Side-chain replacements in a nanobody against a DUF4304 protein

The target is a DUF4304 domain-containing protein from Exiguobacterium. The site consists largely of loops rich in charged and aromatic residues, with contributions from neighbouring strands and helices.

Target sequence: MRSIRFLYIFELNDVKENLMLSQQRKDMITILKREVVPYLRSQQFQGSFPHFRRLQSDQIDLITFQFNRHGGSFIIELAQASAAGFQTYWGEQITPQKMTAHDVDVDARRRLGSHSSYEDGIWFSYESAQSEQDYIRVAQQVIASFEQDVSHGAKK

Starting nanobody: EVQLVESGGGLVQPGGSLTLSCAASGSGYKADAMAWYRQAPGKKRELVAEIDYYGSTYYMDSVKGRFTISRDNAKNSVYLQMNSLRAEDTAVYYCAAIKYIDYDSYPDHWGQGTLVTVSS

In silico complex, binder last:
């Protein structure tokens, strides 16, 4: 039978580590909302973090920020879908106003920094961040990557 | 309905090897990540290894260098090569599928489990 004191100490250390990772993630999200979301708005994307939508002629462009559950990084999922909406594999109809990139199957999405659904993209890391400026540098990398993207970037 | 079917468990001597396999079936389901969990008697289920659609991996510390996770996206399958097995690796191993990965993601589907026993 395990000691209650031993289990309590172990759980306290776990909680402290999770709080640190959660705080770094919160700091990164705060900076993304401040620095990147206005850029997305300027490119006609609507929605709220982490999911954004831009209506084009007969399609909708989708962006979803996806955070690494094992450490301080994130990727950005990109997808395109019909402006009429989407039916999930289990039969649910999702309107364009509620779609997210996660609603599109993984083999039909791509990650920012790639050109296809079978290539990995950029993993934006904030694991070593120690100051606000470090998080801002990550946000600047995100914007630069969007500016070079063929489908979700700025028109040239 | 998604179903995960494991195979490859069994009895093996310390220092031995086993390969676990898991196939996901079900129309239209495509997991962002697949994983192996294990549960030893009297312990909580714990994540052993995870692999995303693009091949990025995670391993718990005690199995690094001994276990290798891989996946075949075309077959909707995940594998765990377990080498240099130790008595503490004895557990029921569960295949799991994760619809999308985020910091708070939890598997959407679980296999029934396959027993691995490491004993002399």
């Amino acid at each position: 039978m395990r000691s209650i004191r031993f289990l309590y100490i172990f759980e306290l250390n776990d909680v402290k580590e999770n709080l640190m990772l959660s705080q770094q993630r919160k700091d990164m999200i705060t900076i993304l909302k401040r620095e990147v979301v206005p850029y997305l708005r300027s490119q006609q994307f609507q929605g709220s973090f982490p999911h954004f939508r831009r209506l084009q002629s007969d399609q909708i462009d989708l962006i979803t920020f996806q955070f690494n559950r094992h450490g301080g990084s994130f990727i950005i999922e990109l997808a395109q879908a019909s402006a009429a909406g989407f039916q999930t594999y289990w039969g649910e109809q999702i309107t364009p106003q509620k779609m997210t990139a996660h609603d599109v199957d993984v083999d039909a999405r791509r990650r920012l920094g790639s050109h296809s659904s079978y290539e990995d993209g950029i993993w934006f890391s904030y694991e070593s961040a120690q100051s606000e400026q470090d998080y801002i540098r990550v946000a600047q990398q995100v914007i630069a990557s969007f500016e070079q993207d063929v489908s979700h970037g700025a028109k040239k | 309905e998604v179903q995960l079917v494991e195979s490859g468990g069994g009895l093996v001597q310390p220092g031995g090897s086993l390969t676990l396999s898991c196939a996901a079936s079900g129309s239209g389901y495509k997991a962002d990540a697949m994983a192996w969990y294990r549960q030893a008697p009297g312990k909580k289920r714990e994540l052993v290894a995870e692999i995303d659609y693009y091949g990025s991996t995670y391993y718990m510390d005690s199995v690094k260098g001994r276990f290798t996770i891989s996946r075949d996206n075309a077959k909707n399958s995940v594998y765990l090569q377990m080498n240099s097995l130790r008595a503490e690796d004895t557990a029921v191993y569960y295949c799991a599928a994760i619809k999308y990965i985020d910091y708070d993601s939890y598997p959407d589907h679980w296999g029934q489990g396959t027993l691995v026993t490491v004993s002399s």

Computation, not measurement, supplies every structure here and every verdict on whether binding rises, falls or holds. Each mutant is built on the current lead, the best design so far, and compared with it. Replacements are always in the binder, and numbering runs sequentially along each chain instead of following an antibody scheme.

1. In CDR1, Tyr29 rests on target Tyr89, while Lys30 touches target Asp105 and forms a salt bridge with Asp107. Would Tyr29Phe with Lys30Arg be a step backward? Yes, predicted binding worsens. The Tyr89 contact and Asp107 bridge survive, but binder Lys99 loses its bridge to target Asp105. That may contribute, though neither replacement can be blamed alone.

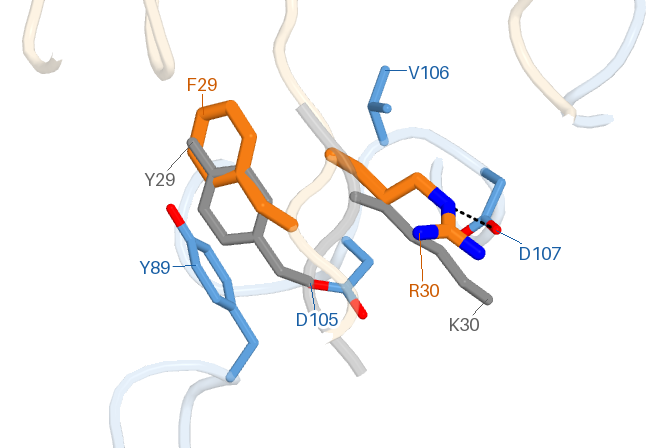
Tyr29Phe and Lys30Arg, old side chains gray and new ones orange, with target Tyr89, Asp105, Val106 and Asp107 in blue. Here and below, any dashes link polar atoms that lie close in one sampled model; some don't hold up in repeat predictions, and the text doesn't count them.

2. Tyr53 in CDR2 lies against target Val106 and Asp107. If we introduce Tyr53Leu, does binding go down? Yes, it is predicted to drop sharply. The mutant cannot be placed reliably on the target, suggesting that greasiness alone cannot substitute for a broad, flat side chain.

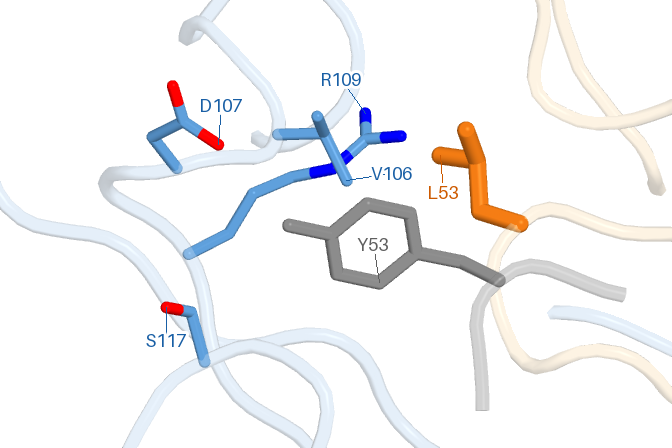
Tyr53Leu with target Val106, Asp107, Arg109 and Ser117.

3. Asp108 in CDR3 makes no lasting contact with the target. Any binding penalty from Asp108Thr? None; the prediction is a gain, and this mutant becomes the current lead. Thr108 has no lasting contact either, but binder Tyr37 and Asp102 gain hydrogen bonds to target Arg69 and His51, respectively. The benefit seems indirect, perhaps through how CDR3 sits.

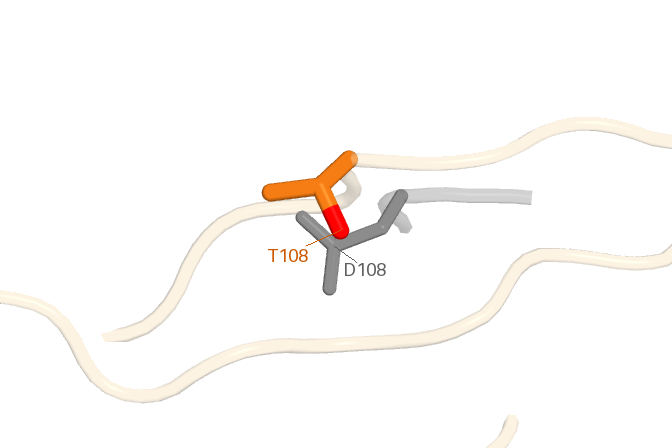
Asp108Thr, with no target residue near enough to draw.

4. Binder Tyr29 now lacks a steady partner, and Tyr58 in CDR2 leans on target His70. With Tyr29Phe and Tyr58Leu, would the complex be more or less stable? Much less stable, as modelled. Leu58 still meets His70, but binder Glu50 loses its hydrogen bond to that histidine. An aromatic neighbour may suit His70 better, although Tyr29Phe could share the blame.

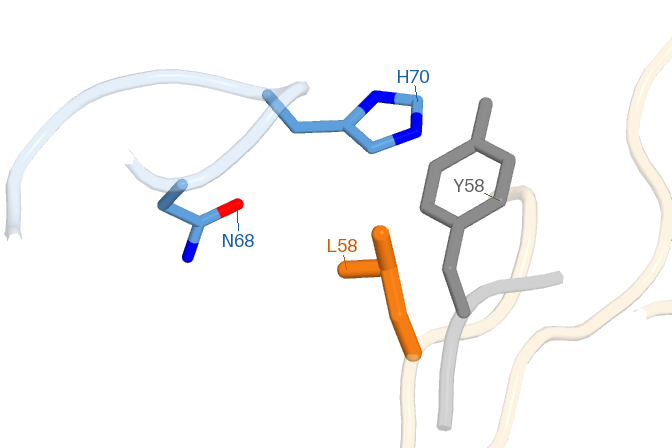
Tyr58Leu with target Asn68 and His70.

5. Would Tyr53Val, replacing the ring that covers target Val106 and Asp107, set the binder back? Yes, computed binding worsens greatly. No dependable bound arrangement emerges. Valine is short and branches near the backbone, so it probably cannot span the surface that tyrosine covers.

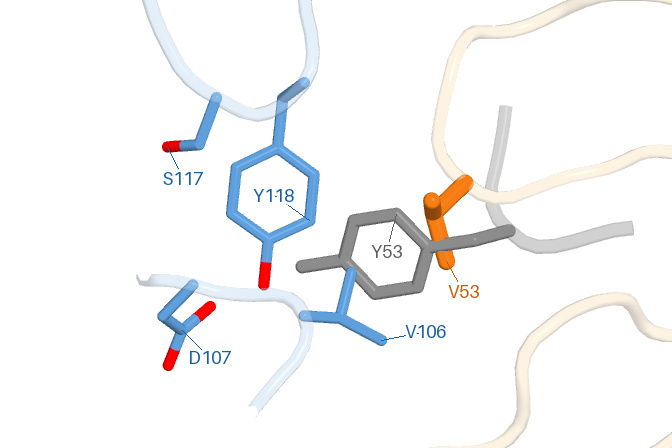
Tyr53Val with target Val106, Asp107, Ser117 and Tyr118.

6. Tyr100 in CDR3 contacts target Gln66 and His102, with a backbone hydrogen bond to the latter. If we introduce Tyr100Thr, does binding fall? Yes, predicted binding drops. Threonine still touches both, but that bond disappears, as do backbone bonds from binder Tyr103 and Asp104 to target Phe67 and Gln66. The larger side chain may brace the loop.

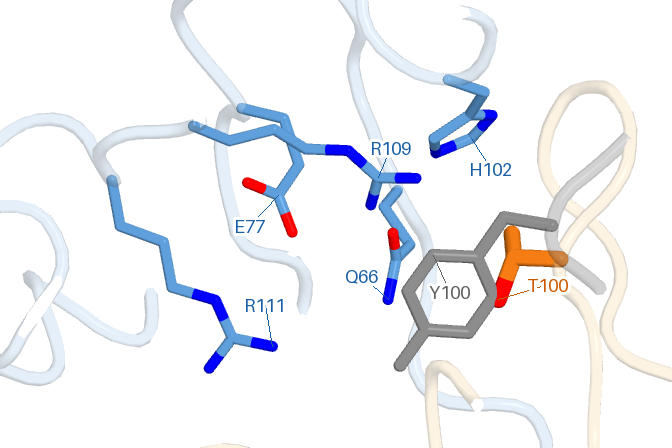
Tyr100Thr with target Gln66, Glu77, His102, Arg109 and Arg111.

7. Glu50 in CDR2 forms a salt bridge with target Arg69 and a hydrogen bond with His70. Does Glu50Asp carry a penalty? No, it brings a predicted bonus and joins Asp108Thr in the current lead. Asp50 keeps the hydrogen bond and nestles against His70, though the bridge is absent. The shorter acid may simply fit better.

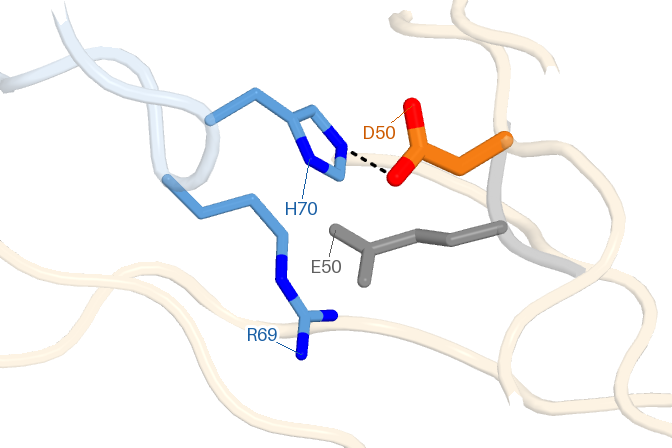
Glu50Asp with target Arg69 and His70.

8. If Asp50Leu removed that acid, which touches and hydrogen-bonds to target His70, would the complex be more or less stable? Far less stable, by prediction. The binder finds no convincing position. Leucine is similar in shape to aspartate but its side chain cannot hydrogen-bond, so polarity probably matters here.

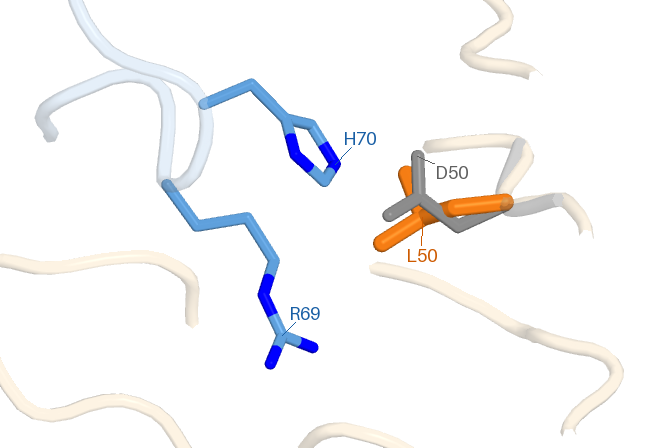
Asp50Leu laid onto the earlier design's pose, with target Arg69 and His70.

9. Binder Tyr53 still sits against target Val106 and Asp107. Would Tyr53Lys be a step backward? Yes, a large one in predicted binding. Yet lysine forms a salt bridge with Asp107 and hydrogen bonds to the target backbone at Val106 and Ser117, while binder Tyr100 loses its bond to target His102. These mostly attractive changes do not explain the drop; losing the flat ring might.

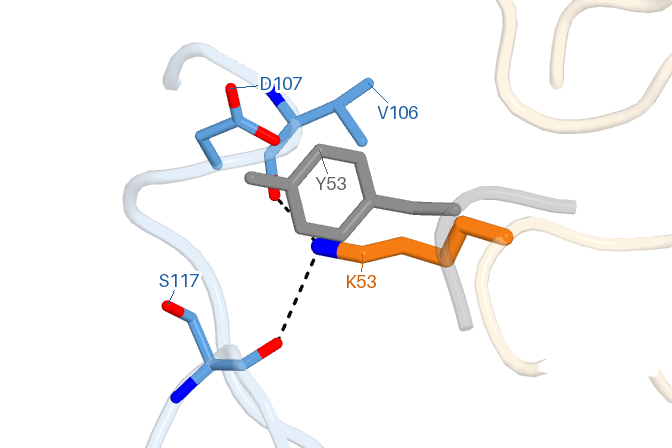
Tyr53Lys with target Val106, Asp107 and Ser117.

10. Any binding penalty from Tyr58Phe, where the tyrosine presses against target His70? None is predicted, and no bonus either, so the current lead keeps Tyr58. Phenylalanine preserves the contact, and binder Asp50 gains a salt bridge to target Arg69. The hydroxyl appears dispensable when the ring remains.

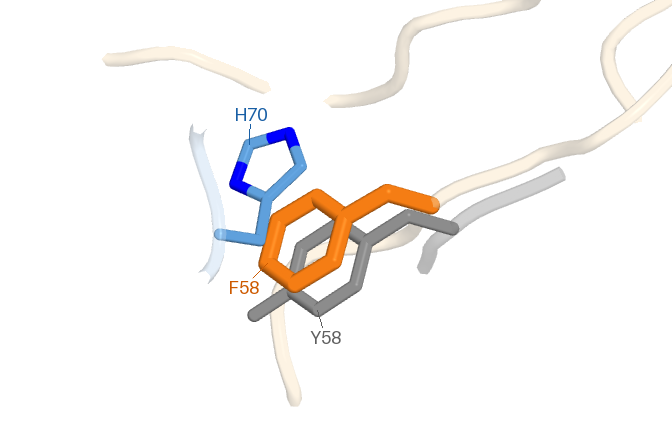
Tyr58Phe with target His70.

11. Asp102 in CDR3 only grazes the target around Pro50, His51 and Gln66. Would Asp102Lys leave the complex more or less stable? Less stable, as computed. Lys102 rests on Pro50 and makes a backbone hydrogen bond to target His102. Those contacts do not explain the loss, but a long, positive side chain may suit this spot poorly.

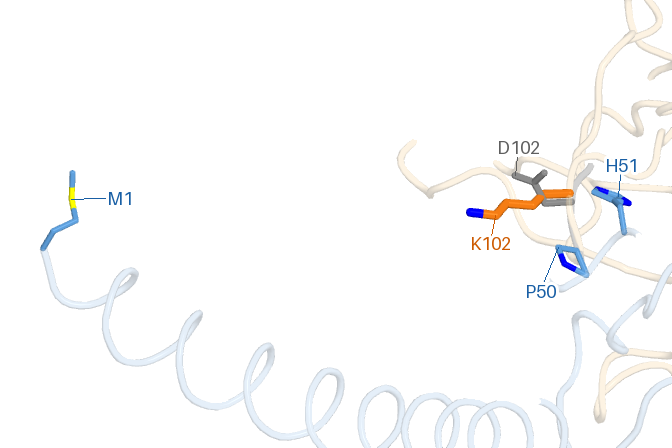
Asp102Lys with target Met1, Pro50 and His51.

12. Tyr103 in CDR3 lies among target Arg25, Ile29, Phe49, Pro50 and Phe67, its backbone bonding to Gln66 and Phe67. Would Tyr103Ile lose ground? No, predicted binding stands about still, and the current lead is unchanged. Isoleucine gives up Arg25 and Ile29 but keeps the rest, so a smaller hydrophobic group apparently satisfies this patch.

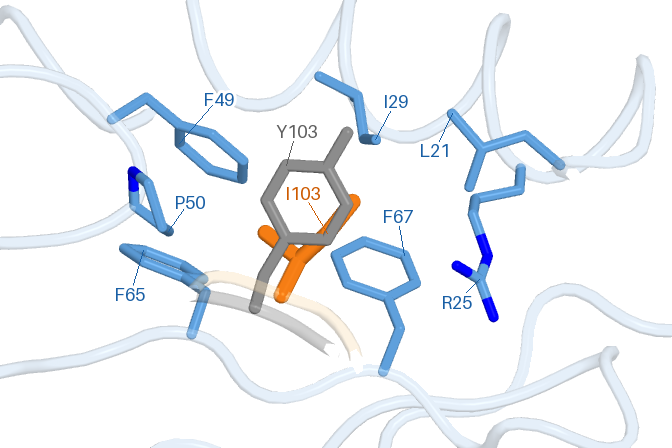
Tyr103Ile with target Arg25, Ile29, Phe49, Pro50 and Phe67.

13. Asp52 in CDR2 pairs with target Arg111, close to the like-charged Asp120, while binder Tyr100 meets target Gln66 and His102. If we introduce Asp52Asn and Tyr100Arg, does binding go down? Yes, steeply in the prediction, leaving no trustworthy pose. Removing an acid and adding a base near target arginines probably spoils the charge match, but the two effects cannot be separated.

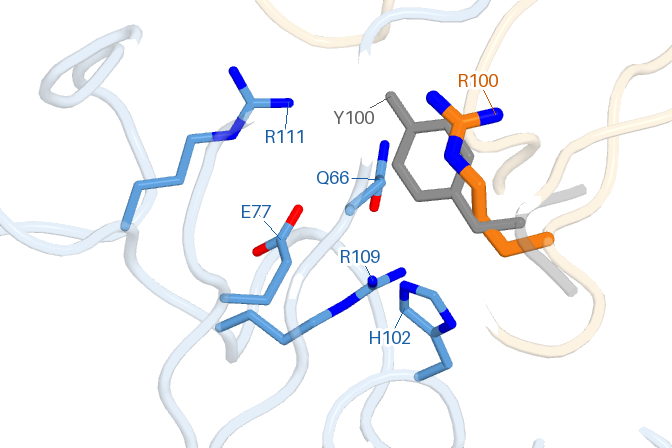
Tyr100Arg with target Gln66, Glu77, His102, Arg109 and Arg111.

14. In CDR1, Lys30 and Asp32 form salt bridges with target Asp107 and Arg109, respectively. Any penalty from Lys30His with Asp32Lys? Yes, a heavy predicted one, and the binder's placement becomes uncertain. Histidine is mostly neutral and Lys32 would face a positive charge, so both bridges are probably compromised.

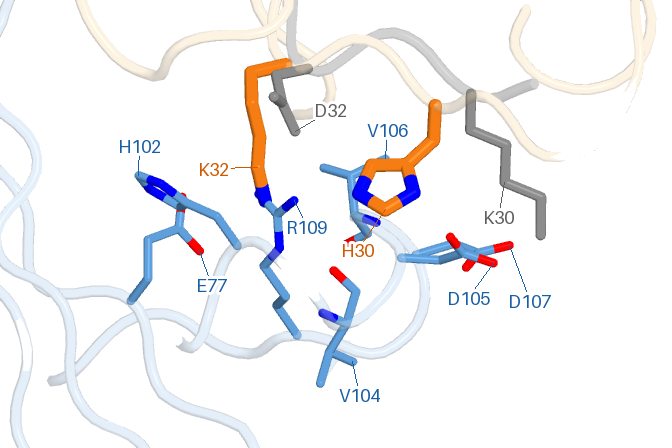
Lys30His and Asp32Lys laid onto the earlier design's pose, with target Asp105, Asp107 and Arg109.

15. Ala33 in CDR1 has no persistent contact, and Ser56 in CDR2 just brushes target Asp120 and Trp123. With Ala33Asp and Ser56Asn, would the complex be more or less stable? More stable, as modelled, and both enter the current lead. Asn56 hydrogen-bonds to Asp120, while Asp33 skims target Arg69. The pose shifts, bringing binder Val2 and Tyr29 onto target Tyr89 and pairing binder Asp50 with Arg69, though CDR3 loses some backbone bonds. Either replacement, or both, may be responsible.

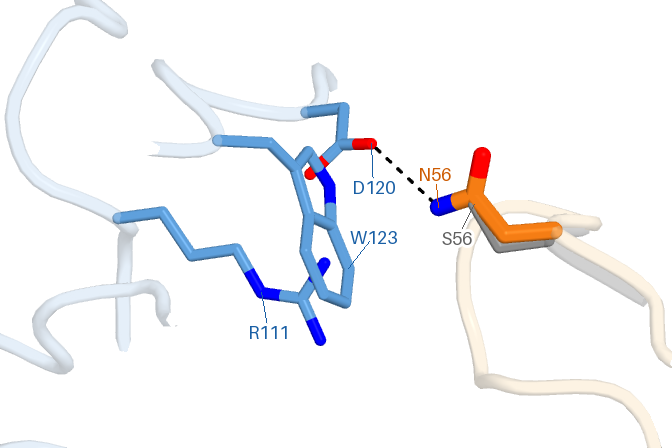
Ser56Asn with target Arg111, Asp120 and Trp123.

16. Binder Asn56 bonds to target Asp120, and binder Tyr103 fills the patch around target Phe49 and Phe67. Would Asn56Leu with Tyr103Phe be a step backward? Yes, expected binding worsens. Phe103 retains most of the packing, whereas Leu56 trades the hydrogen bond for contact with target Trp123. That trade is a plausible cause, though it is not tested alone.

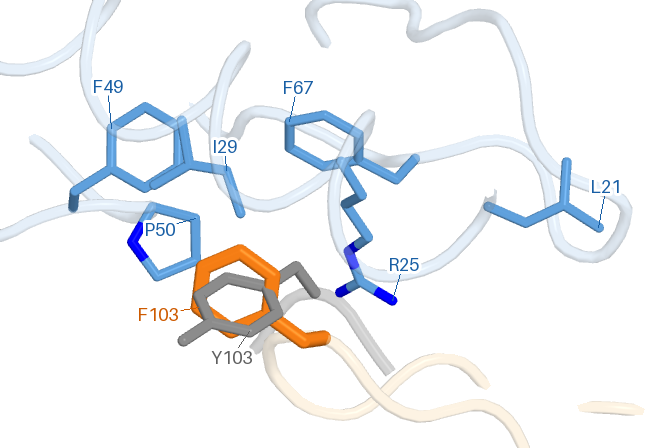
Tyr103Phe with target Arg25, Ile29, Phe49, Pro50 and Phe67.

17. Gly28 in CDR1 lightly meets target Tyr89 and Asp105, while binder Asp102 touches target Pro50 and hydrogen-bonds to His51. If we introduce Gly28Ser and Asp102Thr, does binding decline? Yes, it is predicted to drop. Ser28 only grazes Tyr89, Thr102 loses the His51 bond, and binder Tyr37, Ile98 and Tyr100 let go of target Arg69. Those losses may explain it, with neither replacement singled out.

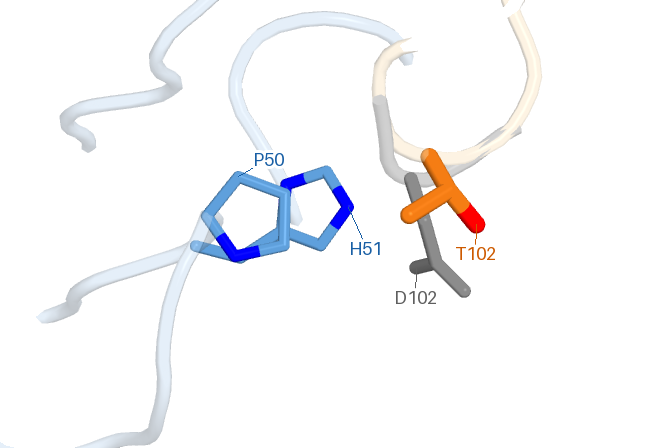
Asp102Thr with target Pro50 and His51.

18. Binder Tyr53 contacts target Val106 and Asp107, and Asp104 in CDR3 forms a salt bridge with target Arg25. Any penalty from Tyr53Arg with Asp104Glu? None is computed, nor any bonus, so the current lead stays. Glu104 keeps the bridge. Arg53 touches Val106 and pairs with target Glu77, but approaches the positive Arg109 and Arg111. Its flat guanidinium group may stand in for the ring, unless Glu104 is masking a loss.

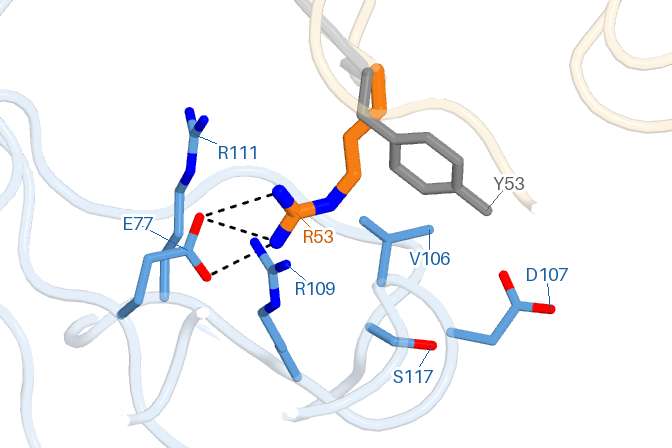
Tyr53Arg with target Glu77, Val106, Asp107, Arg109 and Arg111.

The best design overall is mutant 15, carrying Ala33Asp, Glu50Asp, Ser56Asn and Asp108Thr. It is predicted to bind far better than the starting nanobody, and its interface is modelled with confidence.

Final sequence: EVQLVESGGGLVQPGGSLTLSCAASGSGYKADDMAWYRQAPGKKRELVADIDYYGNTYYMDSVKGRFTISRDNAKNSVYLQMNSLRAEDTAVYYCAAIKYIDYDSYPTHWGQGTLVTVSS

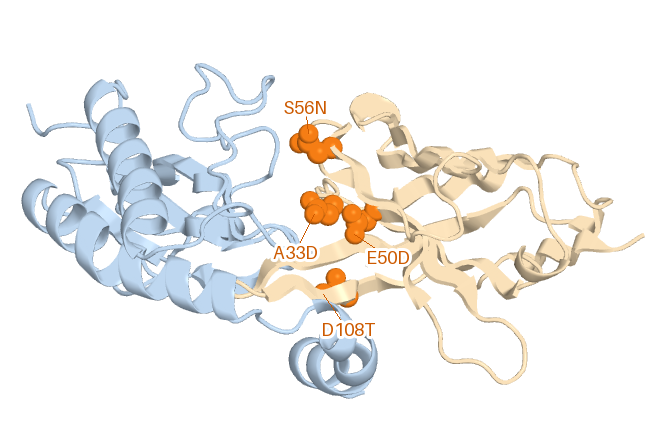
The final complex, target pale blue and binder pale orange, with side chains that differ from the start as orange spheres.

The predictions favor a binder that matches this target's charges: Lys30 against target Asp107, and Asp32, Asp50, Asp52 and Asp104 against target Arg109, Arg69, Arg111 and Arg25, respectively. At binder position 50, aspartate does better than glutamate. Hydrogen bonds from binder Asn56 and Asp102 to target Asp120 and His51 also look useful, although Asn56 arrives together with Asp33. Away from direct contact, threonine is preferred to aspartate at binder position 108.

For packing, they favor broad, flat binder side chains: Tyr53 over target Val106, tyrosine or phenylalanine at 58 beside target His70, and Tyr100 against target Gln66 and His102. Binder position 103 accepts either tyrosine or isoleucine on its hydrophobic patch.

They disfavor leucine at binder position 50, leucine, valine or lysine at 53, threonine at 100 and lysine at 102. Paired replacements also argue against removing acids and adding positive charge opposite the target's arginines.